Nanobody substitutions against armadillo repeat-containing protein 8

The target is armadillo repeat-containing protein 8 from Pyramimonas obovata; the sequence used may be a single domain of it.

Target sequence: MQQNPIALQAPVEPLVKLLRTGDVEEKSYAARALRSLAGNPSEKVAIVRAGAVDPLLELLRTADAPGKAAAAGALGSLIGNNASRGIIARAGAVDPLTQLTRTGNTMGRACATKALVHLNAPHHVK

Starting nanobody, numbered sequentially from its first residue: QVQLVESGGGLVQVGGSLRLSCVVSGSVSALLLMGWYRQAPGKRREMVADILWNGSTNYAGSVKGRFTISRDNAKKTSYLQMNNVKPEDTGVYYCRLLSERSYWGQGTQVTVSS

Computed backbone of the complex, before any changes:
Amino acid sequence: MQQNPIALQAPVEPLVKLLRTGDVEEKSYAARALRSLAGNPSEKVAIVRAGAVDPLLELLRTADAPGKAAAAGALGSLIGNNASRGIIARAGAVDPLTQLTRTGNTMGRACATKALVHLNAPHHVK
Amino acid sequence: QVQLVESGGGLVQVGGSLRLSCVVSGSVSALLLMGWYRQAPGKRREMVADILWNGSTNYAGSVKGRFTISRDNAKKTSYLQMNNVKPEDTGVYYCRLLSERSYWGQGTQVTVSS
Repeated sequence: MQQNPIALQAPVEPLVKLLRTGDVEEKSYAARALRSLAGNPSEKVAIVRAGAVDPLLELLRTADAPGKAAAAGALGSLIGNNASRGIIARAGAVDPLTQLTRTGNTMGRACATKALVHLNAPHHVK
Repeated sequence: QVQLVESGGGLVQVGGSLRLSCVVSGSVSALLLMGWYRQAPGKRREMVADILWNGSTNYAGSVKGRFTISRDNAKKTSYLQMNNVKPEDTGVYYCRLLSERSYWGQGTQVTVSS
């Protein structure tokens, strides 16, 4: 196969756009992709700056069980950055994550629990 | 206007090979996922294979090891190489592009005959 993939570029802006305007399945895909990109600390900052937090919280509140799990997973990956932790907490993540620990599917409960642990983790002062 | 055009479908004998192509025309904001789905008569449309912007692939269990998906971003094209086809591979094959929304092709028939 002689494909020269553009995949080495991080498609953060297109993913955040899809997260805002897609249907639930497309938003869930975008959330999972953003979670994967958020494994890189510099991508976490770019994802938050692109405005992903609010649409992820909307997905967390309104989606079906797989979509809520995808949203919780993405938020959890973003919270591991101290700057993002504050932004995500102020955006109102705690209540829907707490509810998901009780009402979610197996994946959603696991992701929500991890996200809440990250929100409560000790932070480093720069 | 964005259009996805499938080609390469047709009749193929059990154990044979077929290559499907899907070309994207028009302006899209990204090529996040290119994929192939299929629908047999009386069944729901199912994912066959997809490939992400980063080259990562995913396959339905029933086709893994027999089908290969690839993409050419410069040509905005995805390919599905179907090897060792079986009667259960018969159906209409649809290409999908996930960009700012999902785009779907009109479908191309694949018929596996003995």

Every structure and every outcome below is computed, not measured; no experiment has tested any of these effects.

Trial 1. The substitution is R101D, in CDR3 of the binder, and it comes out behind in the prediction. In the starting design, R101 makes only slight contact with target residues L18 and E26. With D101 the model does not settle on a reliable placement, so no new contacts can be read. A likely reason is charge: the substitution swaps a positive side chain for a negative one close to the target's acidic E26, and like charges repel. The starting design remains the current lead.

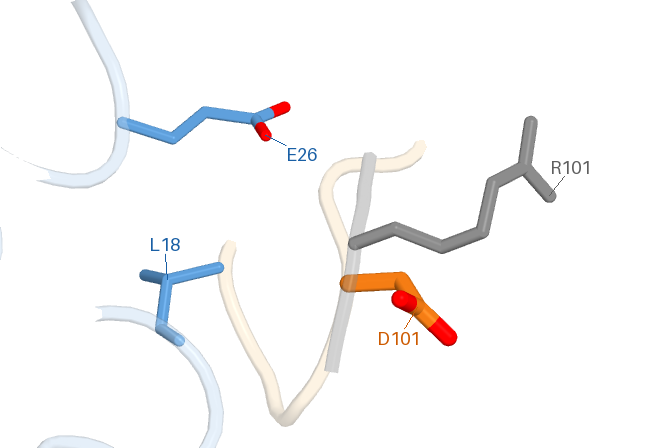
Close-up of R101D, with the old side chain in gray, the new one in orange and target residues L18 and E26 in blue. The close-ups each come from a single predicted structure, whose polar contacts are dashed; the description keeps to bonds found in a majority of the models.

Trial 2. Two substitutions are made together, N54Y in CDR2 and L98A in CDR3, and predicted binding is weaker. Before the change, N54 has no lasting contact with the target, while L98 lies against target L18, E26 and Y29. Neither new side chain can be placed with confidence. Cutting L98 back to alanine removes most of a greasy side chain from a spot lined by L18 and Y29, which probably hurts, but the pair was not separated and Y54 may share the blame. The current lead is unchanged.

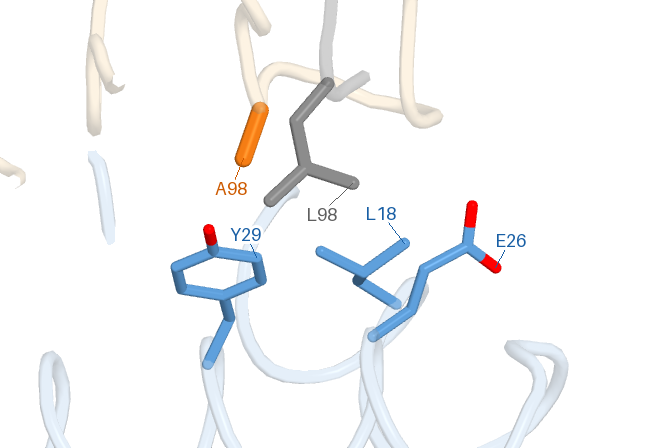
Close-up of L98A, with target residues L18, E26 and Y29.

Trial 3. L32F in CDR1 is joined to S99F in CDR3, and the predicted effect is negative. L32 starts out packed against target P11, P14 and L15; S99 only grazes L18. Both replacements are large aromatic rings, and the model gives no trustworthy position for either. The added bulk may be hard to fit where leucine and serine sat before, though the trial cannot say which ring matters more. The current lead stays in place.

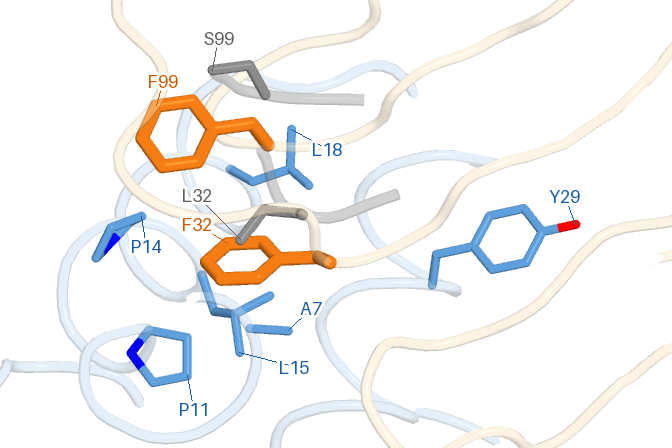
Close-up of L32F/S99F, with target residues A7, P11, P14, L15, L18 and Y29.

Trial 4. S29D, in CDR1, leaves the prediction essentially level with the current lead. S29 has no lasting contact with the target, and neither does D29, although the binder's overall pose moves somewhat. A side chain that meets nothing on either side of the change has little direct influence, which fits the flat result. The substitution is not carried forward.

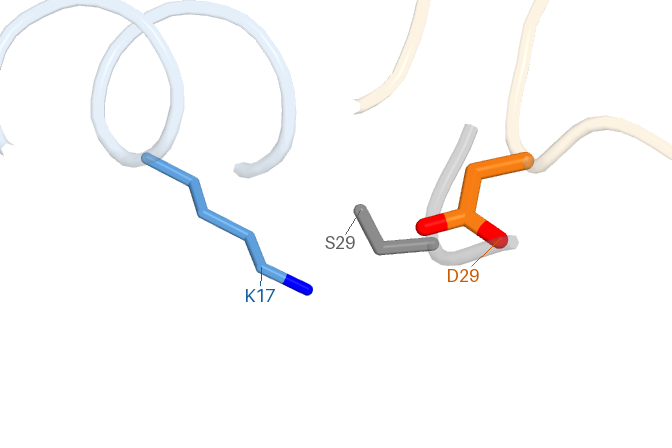
Close-up of S29D, with target residue K17.

Trial 5. R96V, in CDR3, comes out ahead in the prediction. R96 holds a salt bridge with target E25; V96 gives that up and packs against Y29 instead. The pose shifts as well. Y37 now reaches Y29, L52 reaches A33 and W53 reaches L15, while L33 leaves Y29, W53 leaves A33 and L98 leaves E26. A small nonpolar side chain suits the ring of Y29, and in this pose that may repay the lost charge pair. With so many contacts rearranged, the gain cannot be pinned on V96 alone. The design with V96 becomes the current lead.

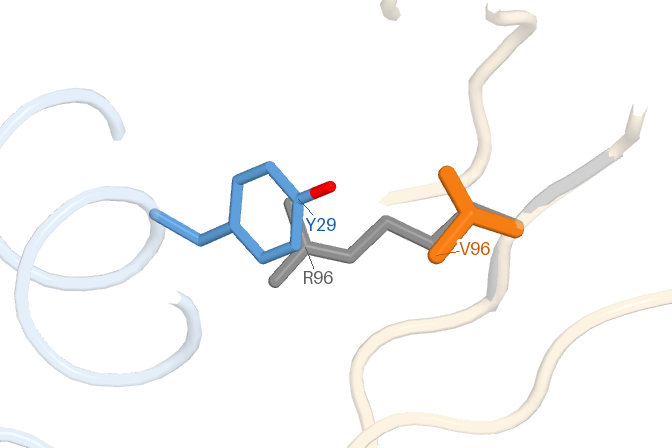
Close-up of R96V, the old binder laid onto the new pose, with target residue Y29.

Trial 6. L98Y, in CDR3, falls far behind in the prediction. In the current lead L98 packs on target L18 and Y29; for Y98 the model offers no dependable placement. Tyrosine is larger than leucine and carries a polar hydroxyl, so it is probably a poor replacement at a spot where leucine meets nonpolar L18. This is a single substitution, so the predicted loss belongs to position 98. The current lead keeps L98.

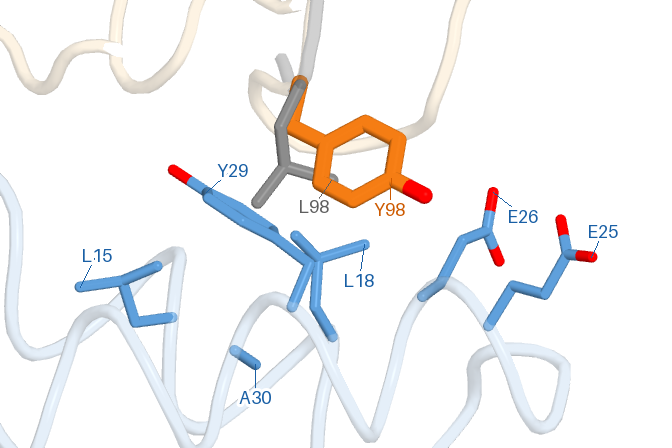
Close-up of L98Y, with target residues L15, L18, E25, E26, Y29 and A30.

Trial 7. S27V and A30M, both in CDR1, are introduced together, and predicted binding is stronger. Residue 27 has no lasting contact with the target before or after. Residue 30 changes more: A30 just touches I6, whereas M30 packs against A7 and P14. Elsewhere L33 returns to Y29, Y37 meets E25, and W53 trades L15 for A33. The longer nonpolar side chain of methionine covers more of this greasy surface, a plausible source of the gain, although the two substitutions are not yet separated. Both enter the current lead.

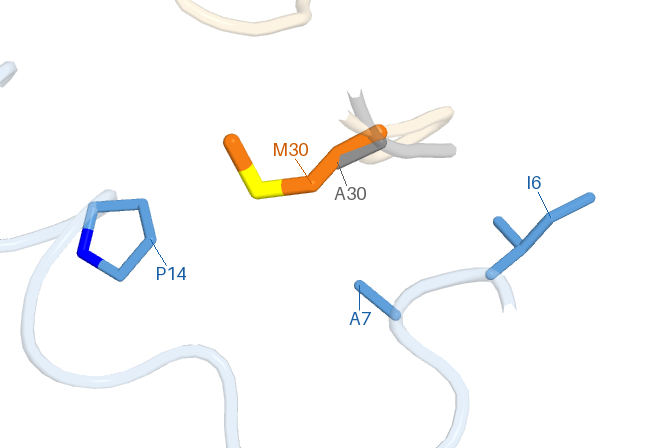
Close-up of A30M, with target residues I6, A7 and P14.

Trial 8. M30A in CDR1 is combined with L98Y in CDR3, and the predicted effect is strongly negative. M30 had been resting on A7 and P14, and L98 on L18, E26 and Y29. Neither A30 nor Y98 receives a reliable position. L98Y was already costly by itself in an earlier version of the lead, so it may well account for much of this fall; how much the loss of methionine adds is not shown. The current lead keeps both M30 and L98.

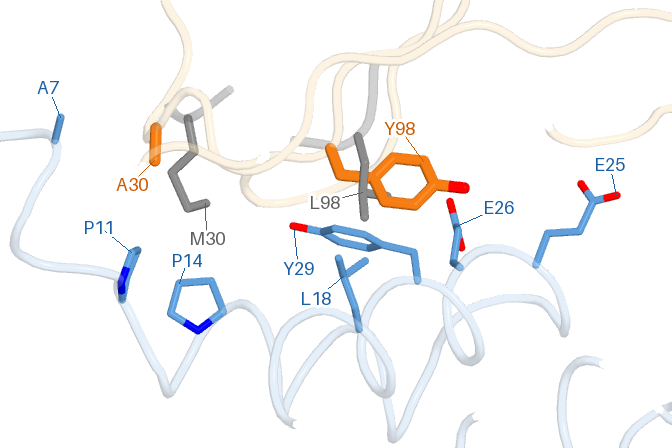
Close-up of L98Y/M30A, with target residues A7, P11, P14, L18, E25, E26 and Y29.

Trial 9. N54D in CDR2 and V96R in CDR3 are made together, and the pair comes out ahead in the prediction. By this stage V96 no longer has a lasting contact, and R96 restores the salt bridge with target E25. N54 gives up a hydrogen bond to S36, and D54 has no steady partner of its own. The pose shifts: S29 packs on P14 and M30 extends to L15 and L18, while L31 leaves I6 and Y37 loses its contacts with E25 and Y29. Opposite charges at R96 and E25 offer a reasonable explanation, though the trial does not isolate them from N54D. That arginine gave way to valine in trial 5 and now returns suggests its value depends on the surrounding pose. Both substitutions join the current lead.

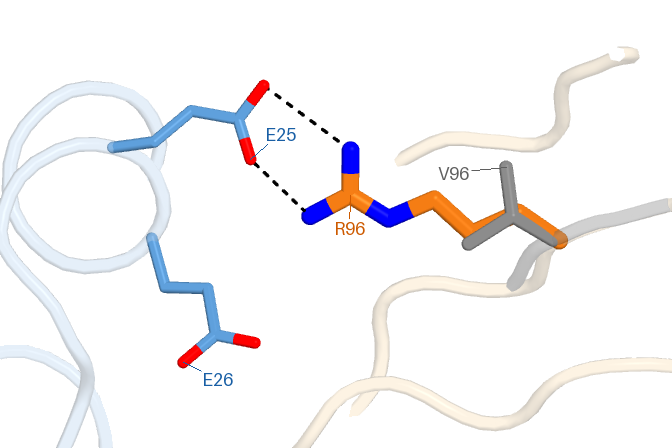
Close-up of V96R, the old binder laid onto the new pose, with target residues E25 and E26.

Trial 10. R96M and E100L, both in CDR3, leave predicted binding far weaker. R96 has its salt bridge with target E25, and E100 barely meets L18. The model finds no convincing placement for M96 or L100. Methionine carries no charge and cannot pair with E25, which may explain part of the loss; the share due to E100L is unknown. The current lead retains R96 and E100.

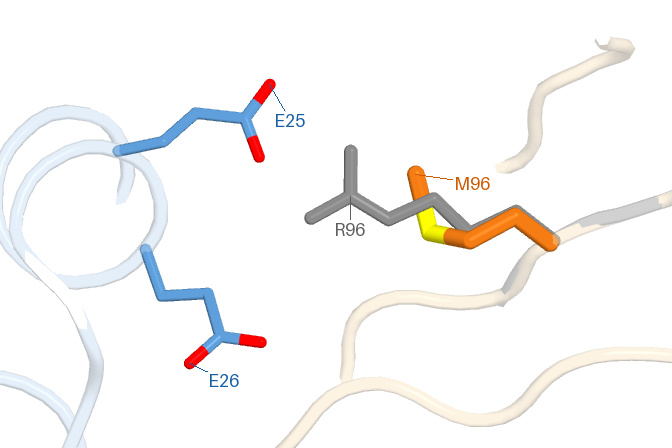
Close-up of R96M, the variant laid onto the earlier design's pose, with target residues E25 and E26.

Trial 11. L98Y is tried alone again, now in the updated lead, and once more it lands far behind in the prediction. L98 packs on target L18, E26 and Y29, and Y98 again has no dependable position. The surroundings have changed since trial 6, yet the result has not, which strengthens the inference that tyrosine's extra size and polarity are unwelcome here. The current lead stands.

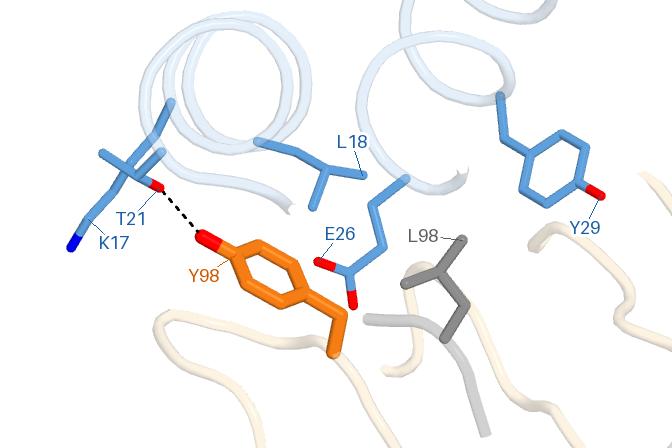
Close-up of L98Y, with target residues K17, L18, T21, E26 and Y29.

Trial 12. M30W, in CDR1, has a strongly negative predicted effect. M30 packs against target A10, P14, L15 and L18. W30 keeps P14 and picks up A7 and P11, but loses A10, L15 and L18. The pose shifts, and S29 comes away from P14. There are gains too: Y37 meets E25, D50 forms a salt bridge with R32, and D54 hydrogen-bonds to S36. Tryptophan's rigid bulk may not fit where flexible methionine does, but the contacts alone do not explain so large a drop. The current lead keeps M30.

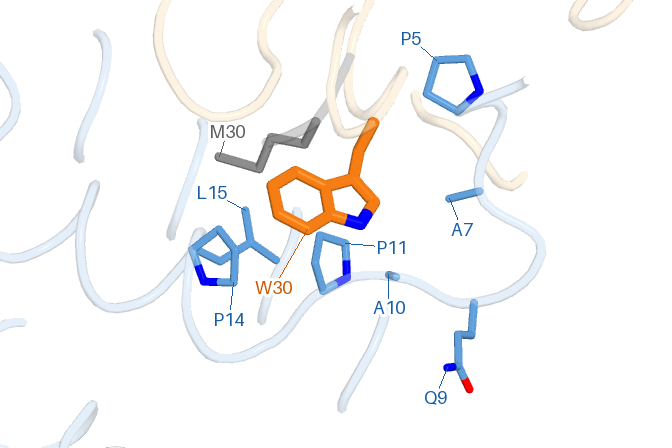
Close-up of M30W, with target residues P5, A7, Q9, A10, P11, P14 and L15.

Trial 13. M30V in CDR1 and L98F in CDR3 are paired, and the design drops far behind in the prediction. The two original side chains cover neighboring greasy ground, M30 on A10, P14, L15 and L18, and L98 on L18, E26 and Y29. V30 and F98 are both left without a reliable placement. Valine is shorter than methionine and may not reach as much of the surface, while phenylalanine is bulkier than leucine; the trial cannot divide the loss between them. The current lead is kept.

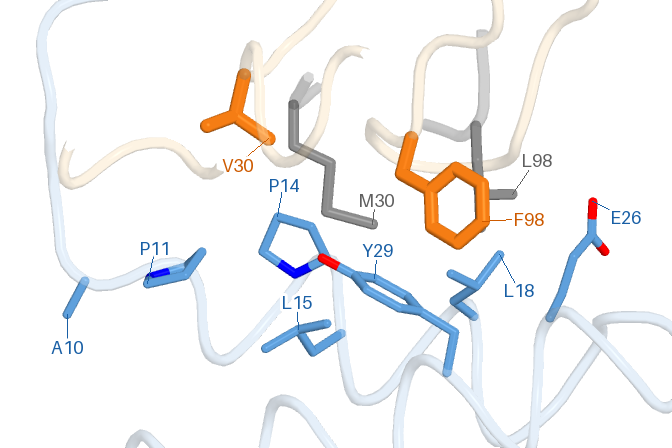
Close-up of M30V/L98F, with target residues A10, P11, P14, L15, L18, E26 and Y29.

Trial 14. L33I in CDR1 and S99E in CDR3 together make predicted binding far weaker. L33 packs on target Y29, and S99 has only a faint contact with L18. No confident position emerges for I33 or E99. Glutamate puts a negative charge beside nonpolar L18, in a region that also holds acidic E26, so it is a reasonable suspect. Isoleucine's different branching could matter as well, and nothing here separates the two. The current lead does not change.

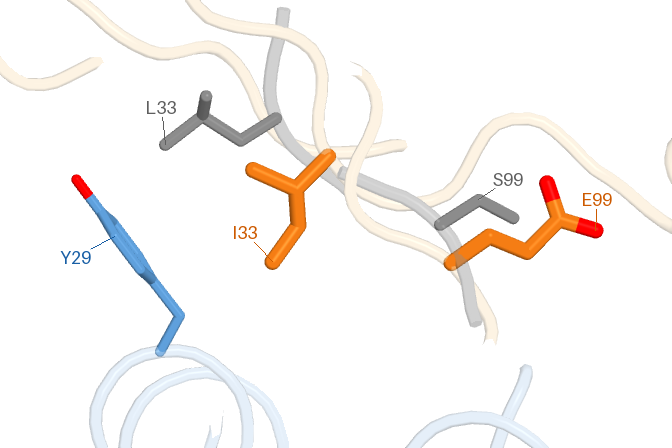
Close-up of L33I/S99E, with target residue Y29.

Trial 15. V27S, in CDR1, makes no real difference to the prediction. Neither V27 nor S27 has a lasting contact with the target, so a neutral result is easy to accept. It also bears on trial 7: if residue 27 hardly matters, A30M was probably the more important half of that pair, though the lead has changed since then. V27 stays in the current lead.

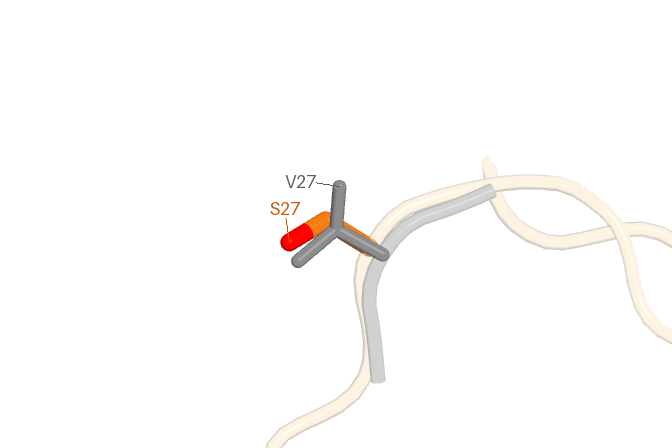
Close-up of V27S, with no target residue near enough to be drawn.

Trial 16. W53V, in CDR2, puts the design far ahead in the prediction. W53 packs on target R32 and A33; V53 sits instead against I6, Q9 and A10. Around it, L52 gains R32, D54 hydrogen-bonds to S36 and S56 hydrogen-bonds to R32, while S102 loses its hydrogen bond to E26. The smaller side chain may let CDR2 settle closer to the target, which would fit the new contacts of its neighbors. As a single substitution, it can be credited with the whole predicted gain. V53 joins the current lead.

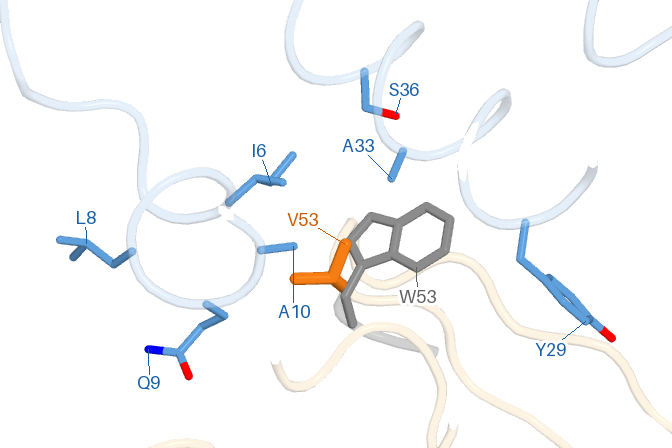
Close-up of W53V, with target residues I6, L8, Q9, A10, Y29, A33 and S36.

Trial 17. S56Q in CDR2 and L98F in CDR3 are made together, and the predicted effect is strongly negative. S56 hydrogen-bonds to target R32, whereas Q56 scarcely meets it. F98 still packs on L18, E26 and Y29, just as L98 does, so the contact list at that position shows no fault. D50 also loses its hydrogen bond to Y29. Fewer polar links to the target may contribute, but they do not clearly account for the size of the fall, and the two substitutions remain entangled. The current lead is retained.

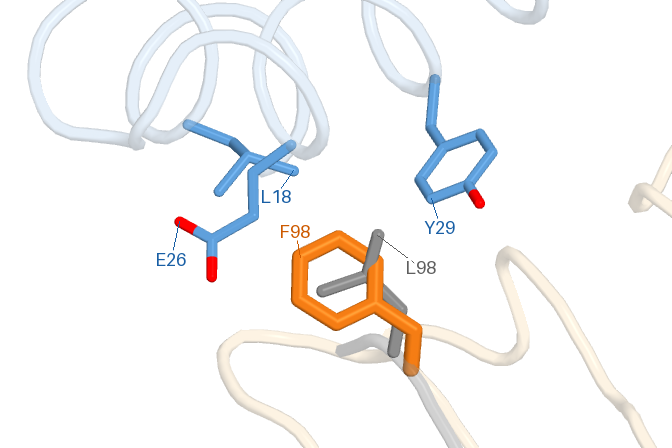
Close-up of L98F, with target residues L18, E26 and Y29.

The best design overall is therefore the lead from trial 16. It differs from the starting nanobody by S27V, A30M, W53V and N54D, with R96 back in its original form, and its predicted binding is far stronger than the start's.

Final nanobody sequence: QVQLVESGGGLVQVGGSLRLSCVVSGVVSMLLLMGWYRQAPGKRREMVADILVDGSTNYAGSVKGRFTISRDNAKKTSYLQMNNVKPEDTGVYYCRLLSERSYWGQGTQVTVSS

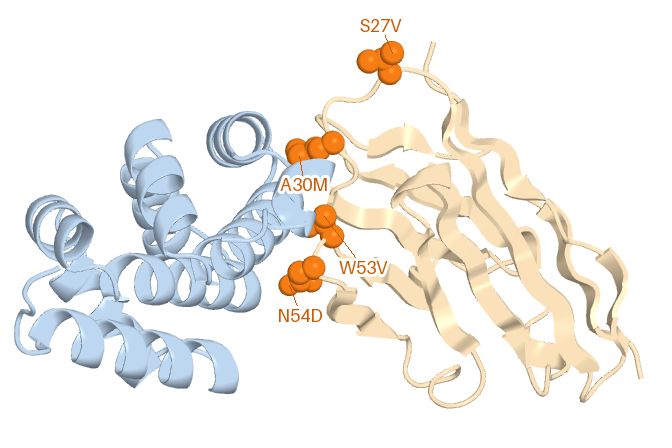
The whole final complex, with the target in pale blue, the binder in pale orange and the side chains that differ from the start shown as orange spheres.

What the predictions favor against this target is a mostly nonpolar binding face with a few well-placed polar and charged partners. Target P14, L15, L18 and Y29 form the greasy center, and the binder meets them with M30, L32, L33 and L98. Position 98 calls for leucine: tyrosine alone fails badly twice, and alanine and phenylalanine also do poorly, though only in pairs. Position 30 favors a long, flexible nonpolar side chain. Tryptophan there is clearly unfavorable, while the evidence against alanine and valine is clouded by changes at 98.

In CDR2, position 53 favors small, nonpolar valine over tryptophan, the clearest single gain. Its neighbors supply polar links in the final model: D50 to Y29, D54 to S36 and S56 to R32. These are worth keeping, although none was tested alone.

At position 96, arginine pairs with target E25 in the final design. Valine was better in an early pose, so the advice to keep a positive charge there holds for the later pose and is not a general rule. Added negative charge in CDR3 near E25 and E26 looks unwise: R101D is unfavorable alone, and S99E is unfavorable alongside L33I. Positions 27 and 29 tolerated the changes tried and seem to offer little leverage. The safest course the predictions suggest is to preserve the leucines and M30, keep side chain 53 small, and change one contact residue at a time.